Side chains at the interface of a minibinder and an ABC protein

The surface covered by the binder was a patch of helices and loops, rich in aromatic and aliphatic side chains with some charged ones among them. It belonged to an ATP-binding cassette domain-containing protein from a Flavobacteriales bacterium. All structures and effects of sequence changes described here were computed, not measured.

Target sequence: MITLAELRCAYGDKTVLDIPAYDLTPGVHGIVGLNGAGKTTFLNALYGFGRNAEARVRWNDADMGHGNTAFLETDTYFHPGITGREYLELFMSGPAAADVRMLNELLEVPLDALITTYSTGMKRKLALLGVLSLDREVVLLDEPMNGLDLASVRVLEAIIKRLAERGRTVIITSHVLGPLIALCDRIHLLQQGRFTRVFERGRTEGLEAELFAELDRRTDDVVARWGG

Starting binder: MSPEDEQKALIKRVLEAIIKDSYEELEATGGDPQVRKNIKALEEKRDIILSLLANYSLSDFKAHVEVVPLLYQIFKIYHEVQN

Predicted structure:
Amino acid sequence: MITLAELRCAYGDKTVLDIPAYDLTPGVHGIVGLNGAGKTTFLNALYGFGRNAEARVRWNDADMGHGNTAFLETDTYFHPGITGREYLELFMSGPAAADVRMLNELLEVPLDALITTYSTGMKRKLALLGVLSLDREVVLLDEPMNGLDLASVRVLEAIIKRLAERGRTVIITSHVLGPLIALCDRIHLLQQGRFTRVFERGRTEGLEAELFAELDRRTDDVVARWGG
Amino acid sequence: MSPEDEQKALIKRVLEAIIKDSYEELEATGGDPQVRKNIKALEEKRDIILSLLANYSLSDFKAHVEVVPLLYQIFKIYHEVQN
């Protein structure tokens, strides 16, 4: 159970998030919104990055923090002179090694090759292995499907389902609605720094329309004037 | 060298390579003030990690709640130096 007291985040005079008290029940949560809605800022605030946030975030009866949260950021960064195995060794505890080996049967990251030789998709998969090796109670995934082919997205979906089956809470941002609708127990619509609606599993009618409503009105207005 | 000593040496080697590469970029940019500021941040975070490595077993080091975010921040700042 993630309990959020009022969360407000600003950069200078620009407010990016202004979220009143909000709860995330155990399970898989999707955060959807257009670019600039505050999705990455929200995950950064939950993880404790971005010191401009004024929030108290709890995981059950404790403060939420780095000891109970793992975070896959939108962009992942590496030193190009090390192998994928060496990267994982920076983070991995001994008990996690067997789990990493088993997951890599599916992900097929060439762990003994230098990271400088990896495709963008292989780098994403390596970062994902690093996040999973931490075995945290809360897993934050910022645009985790970006850079993955169709087969790898299916593998990611299966991993997320397994995390939920093991009692982990997973929070996912994405621009791709189909996978989120299939995976998530709840989808939270984030617009202009606020959650405006929640859609439950199996009751997602109108999600796409609400997500794009303002954009479509503006687009239709401009296109109508341009054409004539 | 024990497996633990090898893993600690890997961490130290990666951190020092990052610092070295960053000073090379500082020279290549003619002493860019933003690169210099980022190098100071890298050195501060490296020093924290080295202190933890010196004072903790490898298992206690990896269990320390701040190690993962420090490593993430180091790689991110390194990327900013290179770009």

The binder, 83 residues long, met the target with its first and third helices. Each step was made on the reference, meaning the best design so far, and compared with it.

In step 1, with H79L applied, predicted binding fell sharply. Binder His79, in the third helix, had rested against target Tyr77, and leucine did too. However, binder Phe75 lost target Phe78 and binder Lys76 lost target Tyr77, while binder Tyr72 gained target Tyr47. A purely nonpolar side chain may have unsettled the neighbouring packing.

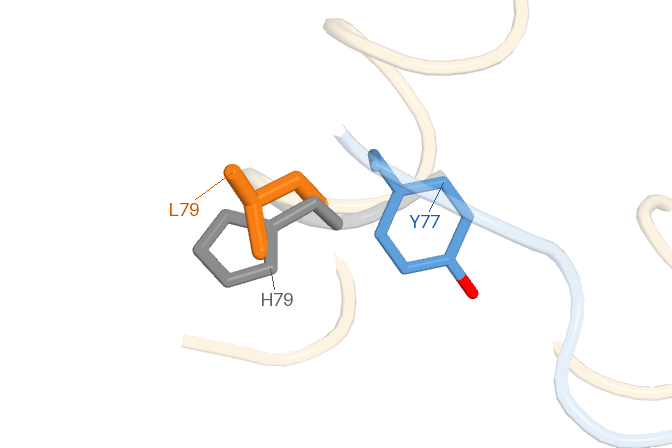
H79L beside target Tyr77, with the old side chain gray, the new one orange and target residues blue. The close-ups each come from a single predicted structure, whose polar contacts are dashed; the discussion ignores those that don't recur across predictions.

In step 2, given Q73N, modelled binding stayed level. Binder Gln73, also in the third helix, lay against target Phe49, which asparagine, one carbon shorter, only grazed. Close contact there seemed dispensable, but the reference was kept.

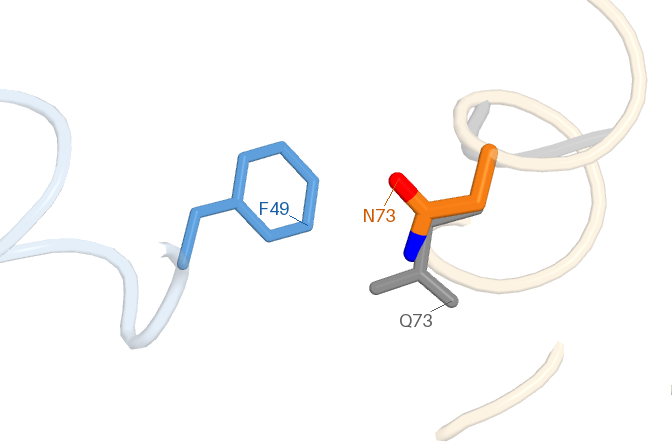
Q73N with target Phe49.

In step 3, the F75W form was predicted to perform far worse than the reference. Binder Phe75, in the third helix, had nestled among target Tyr77, Phe78, Tyr87 and Leu90. With tryptophan the binder could not be placed reliably, perhaps because the double ring was too large for this hydrophobic site.

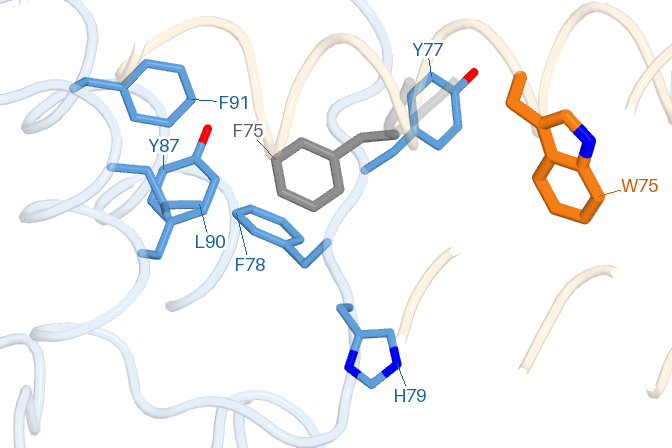
F75W laid onto the reference pose, among target Tyr77, Phe78, Tyr87 and Leu90.

In step 4, the model indicated that F75Y greatly weakened the interface. Again no dependable arrangement of the complex emerged. Tyrosine adds only a hydroxyl to phenylalanine, so the site probably had little room for extra atoms, and burying a polar group may have added to the cost.

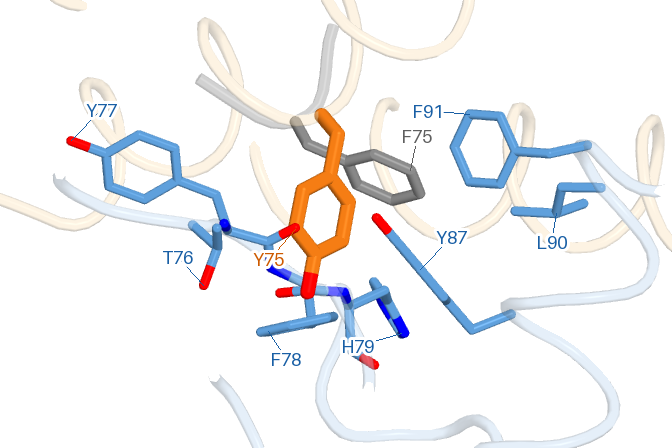
F75Y laid onto the reference pose, among target Tyr77, Phe78, Tyr87 and Leu90.

In step 5, with L10Y, V65R and V68L applied, expected binding was much reduced. Binder Leu10, in the first helix, had touched target Glu86 and Leu90. In the third helix, Val65 had met target Gly67, and Val68 had met target Phe91 and Leu134. All the replacements were larger, so crowding was plausible, but the variant's position was too uncertain to show it, and no single substitution could be blamed.

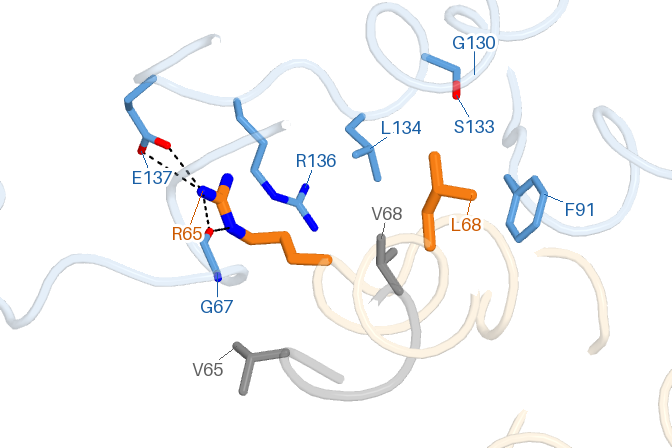
V68L and V65R near target Gly67, Phe91 and Leu134.

In step 6, given H79N, predicted binding held steady, and the reference stayed. Asparagine kept the binder's contact with target Tyr77. Since leucine had also kept it and fared badly, the contact alone explained little. The position appeared to prefer a polar group, which histidine and asparagine both supply.

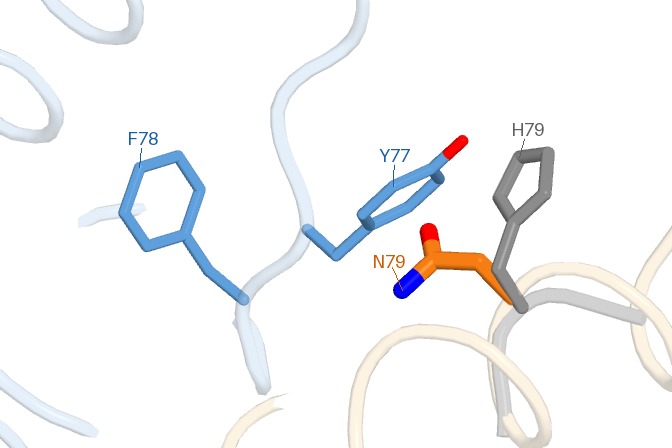
H79N with target Tyr77 and Phe78.

In step 7, the Y72R form did worse than the reference in the prediction. Binder Tyr72, in the third helix, had leaned on target Phe49. Arginine instead lay along target Phe71 and Glu73, with a hydrogen bond to the backbone of the former and a salt bridge to the latter. These bonds apparently did not repay the lost aromatic packing and the cost of stripping water from a charge.

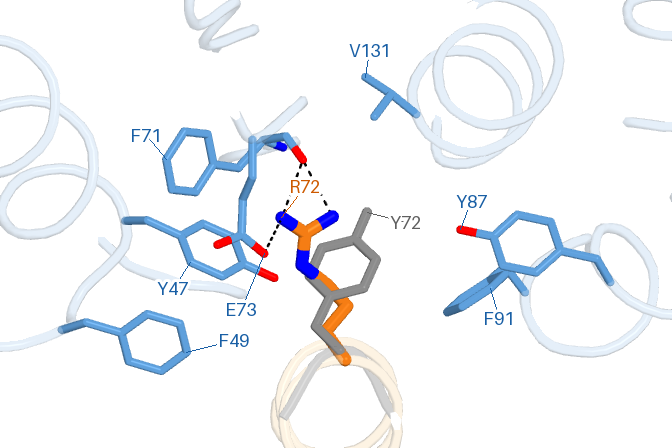
Y72R among target Phe49, Phe71 and Glu73.

In step 8, the model had Y72F, F75E and H79F together weakening the interface. Binder residue 72 moved from target Phe49 to Phe91 and Leu134, and binder Phe79 kept target Tyr77. Glutamate at 75 merely brushed target Tyr77, Tyr87 and Phe91. Binder Gln7 took over from Lys62 in bonding to the backbone of target Glu89. A charge in a hydrophobic site was a likely liability, as was lost polarity at 79, but their effects could not be separated.

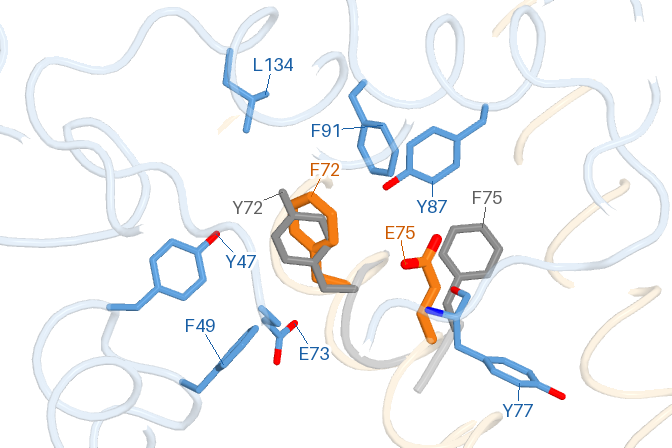
Y72F and F75E near target Phe49, Tyr77, Tyr87, Phe91 and Leu134.

In step 9, with I18P applied, binding was presumably enhanced, and this design became the reference. Binder Ile18, in the first helix, had pressed against target His79, which proline hardly reached. Proline also lacks the backbone hydrogen that a helix normally uses and can bend it. The contacts did not explain the gain.

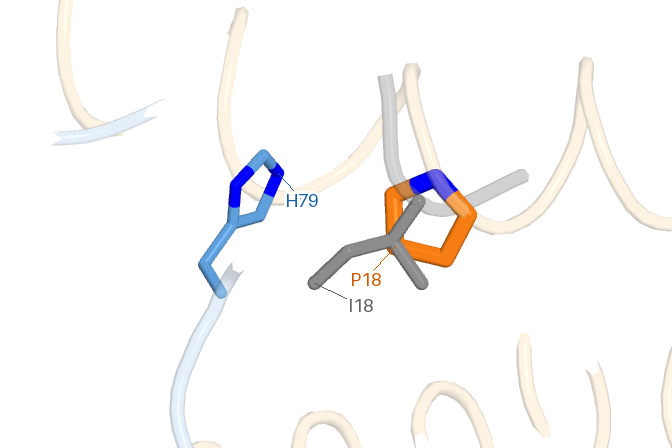
I18P with target His79.

In step 10, given I39V, computed binding was essentially unchanged. Binder residue 39 sat in the second helix and made no lasting contact with the target as either isoleucine or valine. Removing one carbon away from the interface seemed to matter little, and the substitution was not kept.

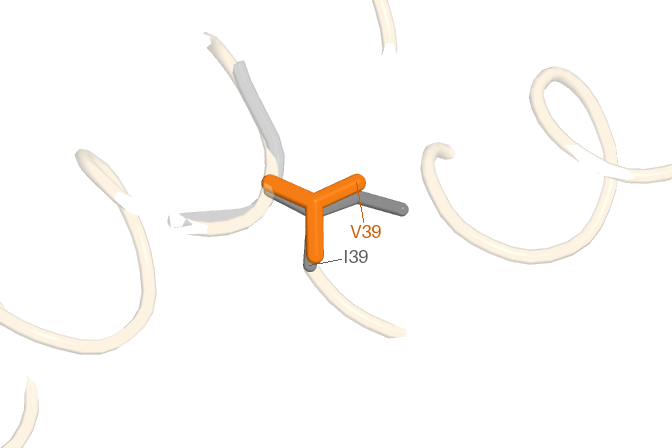
I39V, with no target residue close enough to be drawn.

In step 11, the form carrying E6K, P18I and F75L was predicted to outperform the reference, and replaced it. Binder residue 6, in the first helix, had no steady target partner before or after. Restored Ile18 regained target His79. Binder Leu75 kept target Tyr77 and Phe78 but gave up the contacts that phenylalanine had made with target His79, Tyr87 and Leu90. Binder Gln7 displaced Lys62 as the hydrogen-bond partner of the target backbone at Glu89 and Met92, and binder Leu10 reached target Glu89. A smaller hydrophobic residue at 75 may have let the helices settle better, in keeping with the results for larger rings, but the credit belonged to the combination.

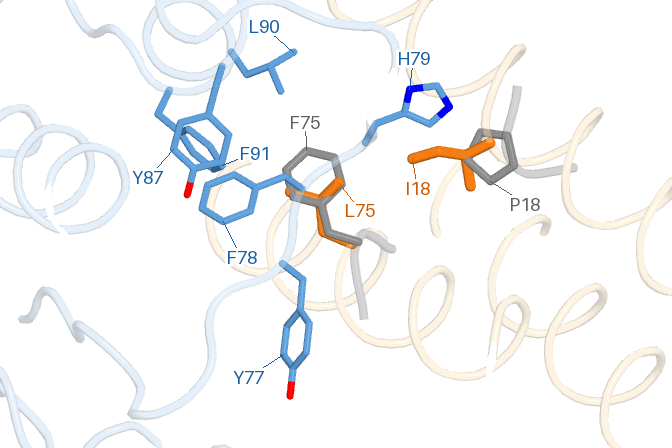
F75L and P18I near target Tyr77, Phe78, His79, Tyr87 and Leu90.

In step 12, the model suggested that R13E, I18M and H64N severely weakened the interface. Binder Arg13, in the first helix, had formed a salt bridge with target Glu86, and Ile18 had touched target His79. Binder His64, in the third helix, had bonded to the backbone of target Phe91 and Met92 and rested on Ser93. The variant had no trustworthy placement. Glutamate at 13 would face a like charge, and asparagine at 64 might fall short of the backbone, but neither cause was isolated.

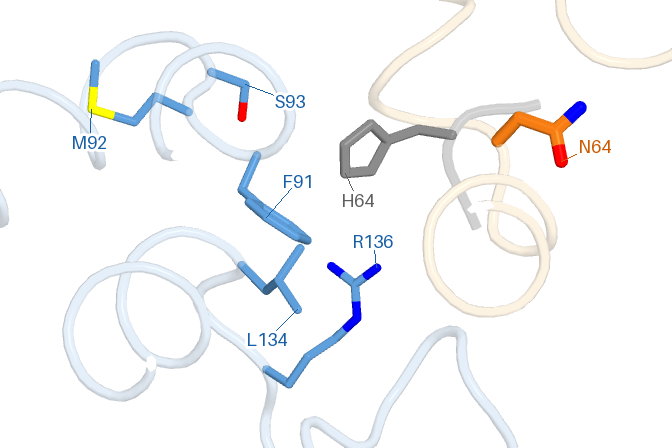
H64N near target Phe91, Met92 and Ser93.

In step 13, with Y72Q, L75A and K76Q applied, predicted binding was maintained, and the reference remained. Binder Tyr72 had by now settled against target Phe91. Glutamine kept that contact, added target Phe49 and formed a hydrogen bond with target Tyr47. Binder Ala75 still met target Tyr77 and Phe78, and added His79. Binder Gln76 kept target Tyr77 but lost lysine's salt bridge to target Glu73. In the first helix, Ile11 and Val14 left target Leu90, and Asp21 lost its bond to target His79. Gains and losses may have cancelled, but in this combination neither a large residue at 75 nor a charge at 76 was required.

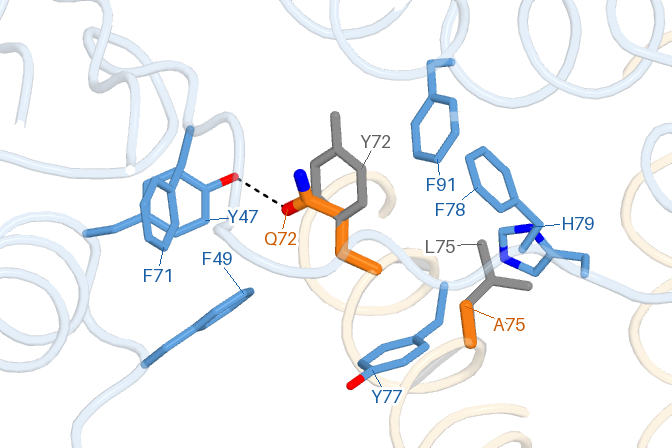
Y72Q and L75A among target Tyr47, Phe49, Tyr77, Phe78 and Phe91.

In step 14, given Q7M, modelled binding dropped. Binder Gln7, early in the first helix, had made hydrogen bonds to the backbone of target Glu89 and Met92. Methionine touched the same residues but had no amide to bond with them, and binder His64 also lost target Ser93. This single substitution suggested that the target backbone there needed a polar partner.

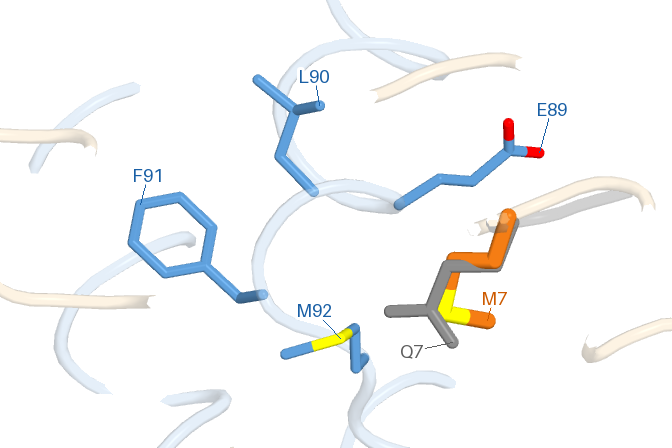
Q7M with target Glu89, Leu90, Phe91 and Met92.

In step 15, the form with I11W, V68N and L71M fell far below the reference in the prediction. The binder shifted on the target. Binder Trp11 retained isoleucine's contact with target Leu90. Binder Asn68 lost valine's snug fit against target Phe91 and Leu134, only skimming His66, Leu134 and Arg136. Binder residue 71, in the third helix, left target Leu90 and Phe91 for His79. The hydrophobic centre of the interface seemed disrupted, whether by added bulk, new polarity or both.

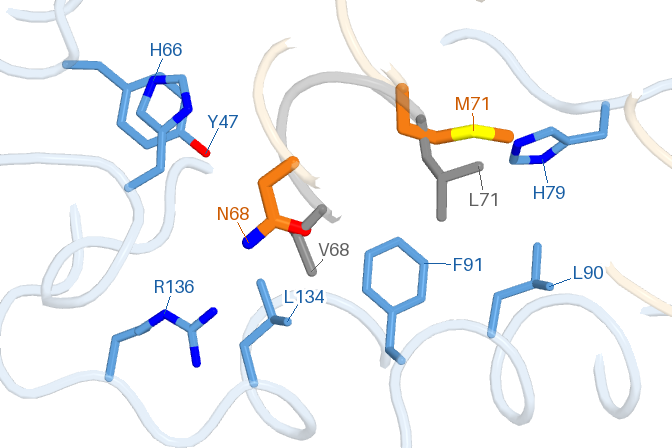
V68N and L71M near target His66, His79, Leu90, Phe91 and Leu134.

In step 16, the model indicated that Q73V weakened the interface. Valine kept the binder's contact with target Phe49, but neighbouring Tyr72 left target Phe91 for Tyr77 and a hydrogen bond to target Glu73. Asparagine had been tolerated in an earlier reference, so side-chain length alone was an unlikely cause. A nonpolar residue branched close to the backbone may have disturbed this turn of the helix.

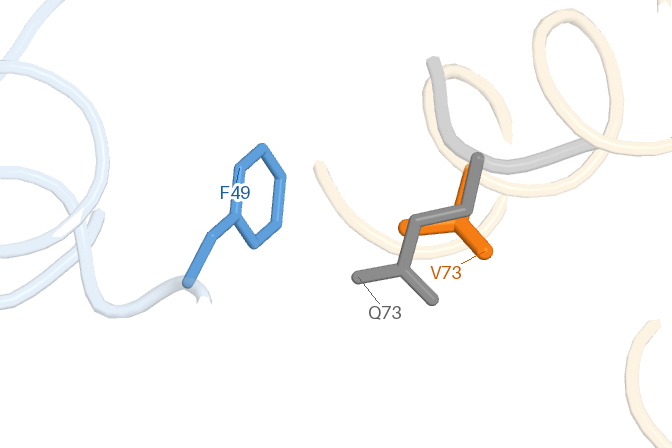
Q73V with target Phe49.

In step 17, with P69N applied, expected binding was about the same, and the substitution was not adopted. Binder Pro69, in the third helix, had touched target His66. Asparagine preserved that contact and added a hydrogen bond to it, while binder Ile11 and Leu71 both lost target Leu90. The new bond may simply have offset the lost packing.

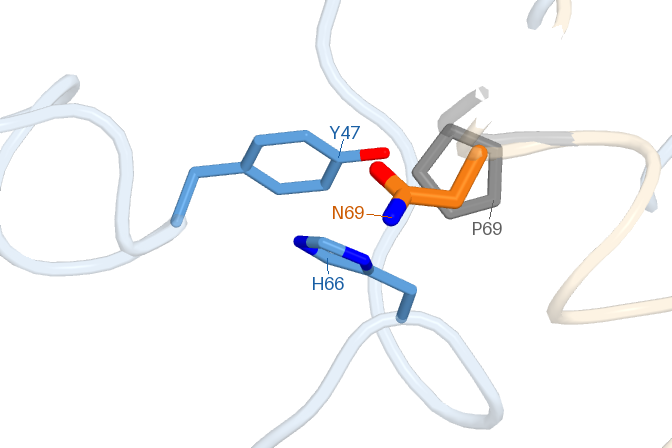
P69N with target Tyr47 and His66.

The best design overall was that of step 11. Because Ile18 had been restored, it differed from the start only by E6K and F75L. Its predicted binding was far better than that of the starting binder, and its interface was modelled with confidence.

Final binder: MSPEDKQKALIKRVLEAIIKDSYEELEATGGDPQVRKNIKALEEKRDIILSLLANYSLSDFKAHVEVVPLLYQILKIYHEVQN

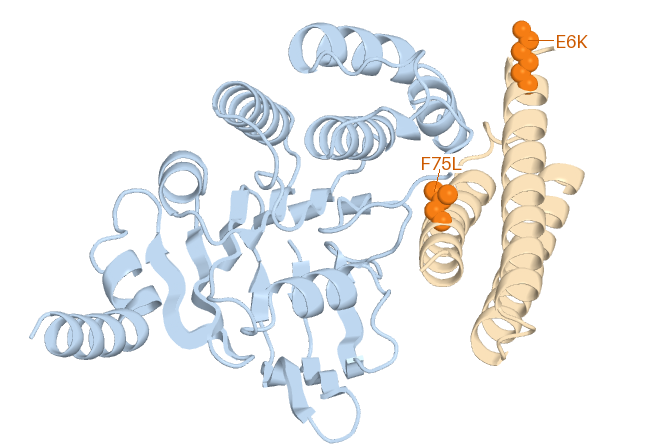
The whole final complex, with the target pale blue, the binder pale orange and side chains that differ from the start as orange spheres.

Taken together, the predictions favored a hydrophobic centre of moderately sized side chains. Binder Leu10, Ile11, Val14 and Leu71 gathered around target Leu90, while binder Val68, Leu71 and Tyr72 covered target Phe91. Binder position 75, facing target Tyr77 and Phe78, was best served by a nonpolar residue no larger than phenylalanine, with leucine in the best design. Around this centre, the predictions favored a hydrogen-bonding amide at binder position 7 and polar residues at 73 and 79. They were also consistent with keeping binder Arg13 opposite target Glu86 and binder His64 against the target backbone, though these were changed only together.

The substitutions to avoid were tryptophan or tyrosine at binder position 75, leucine at 79, arginine at 72, methionine at 7 and valine at 73. On the less direct evidence of combined substitutions, the predictions also disfavored a charge at 75, a negative charge at 13, and added bulk or polarity in the hydrophobic centre.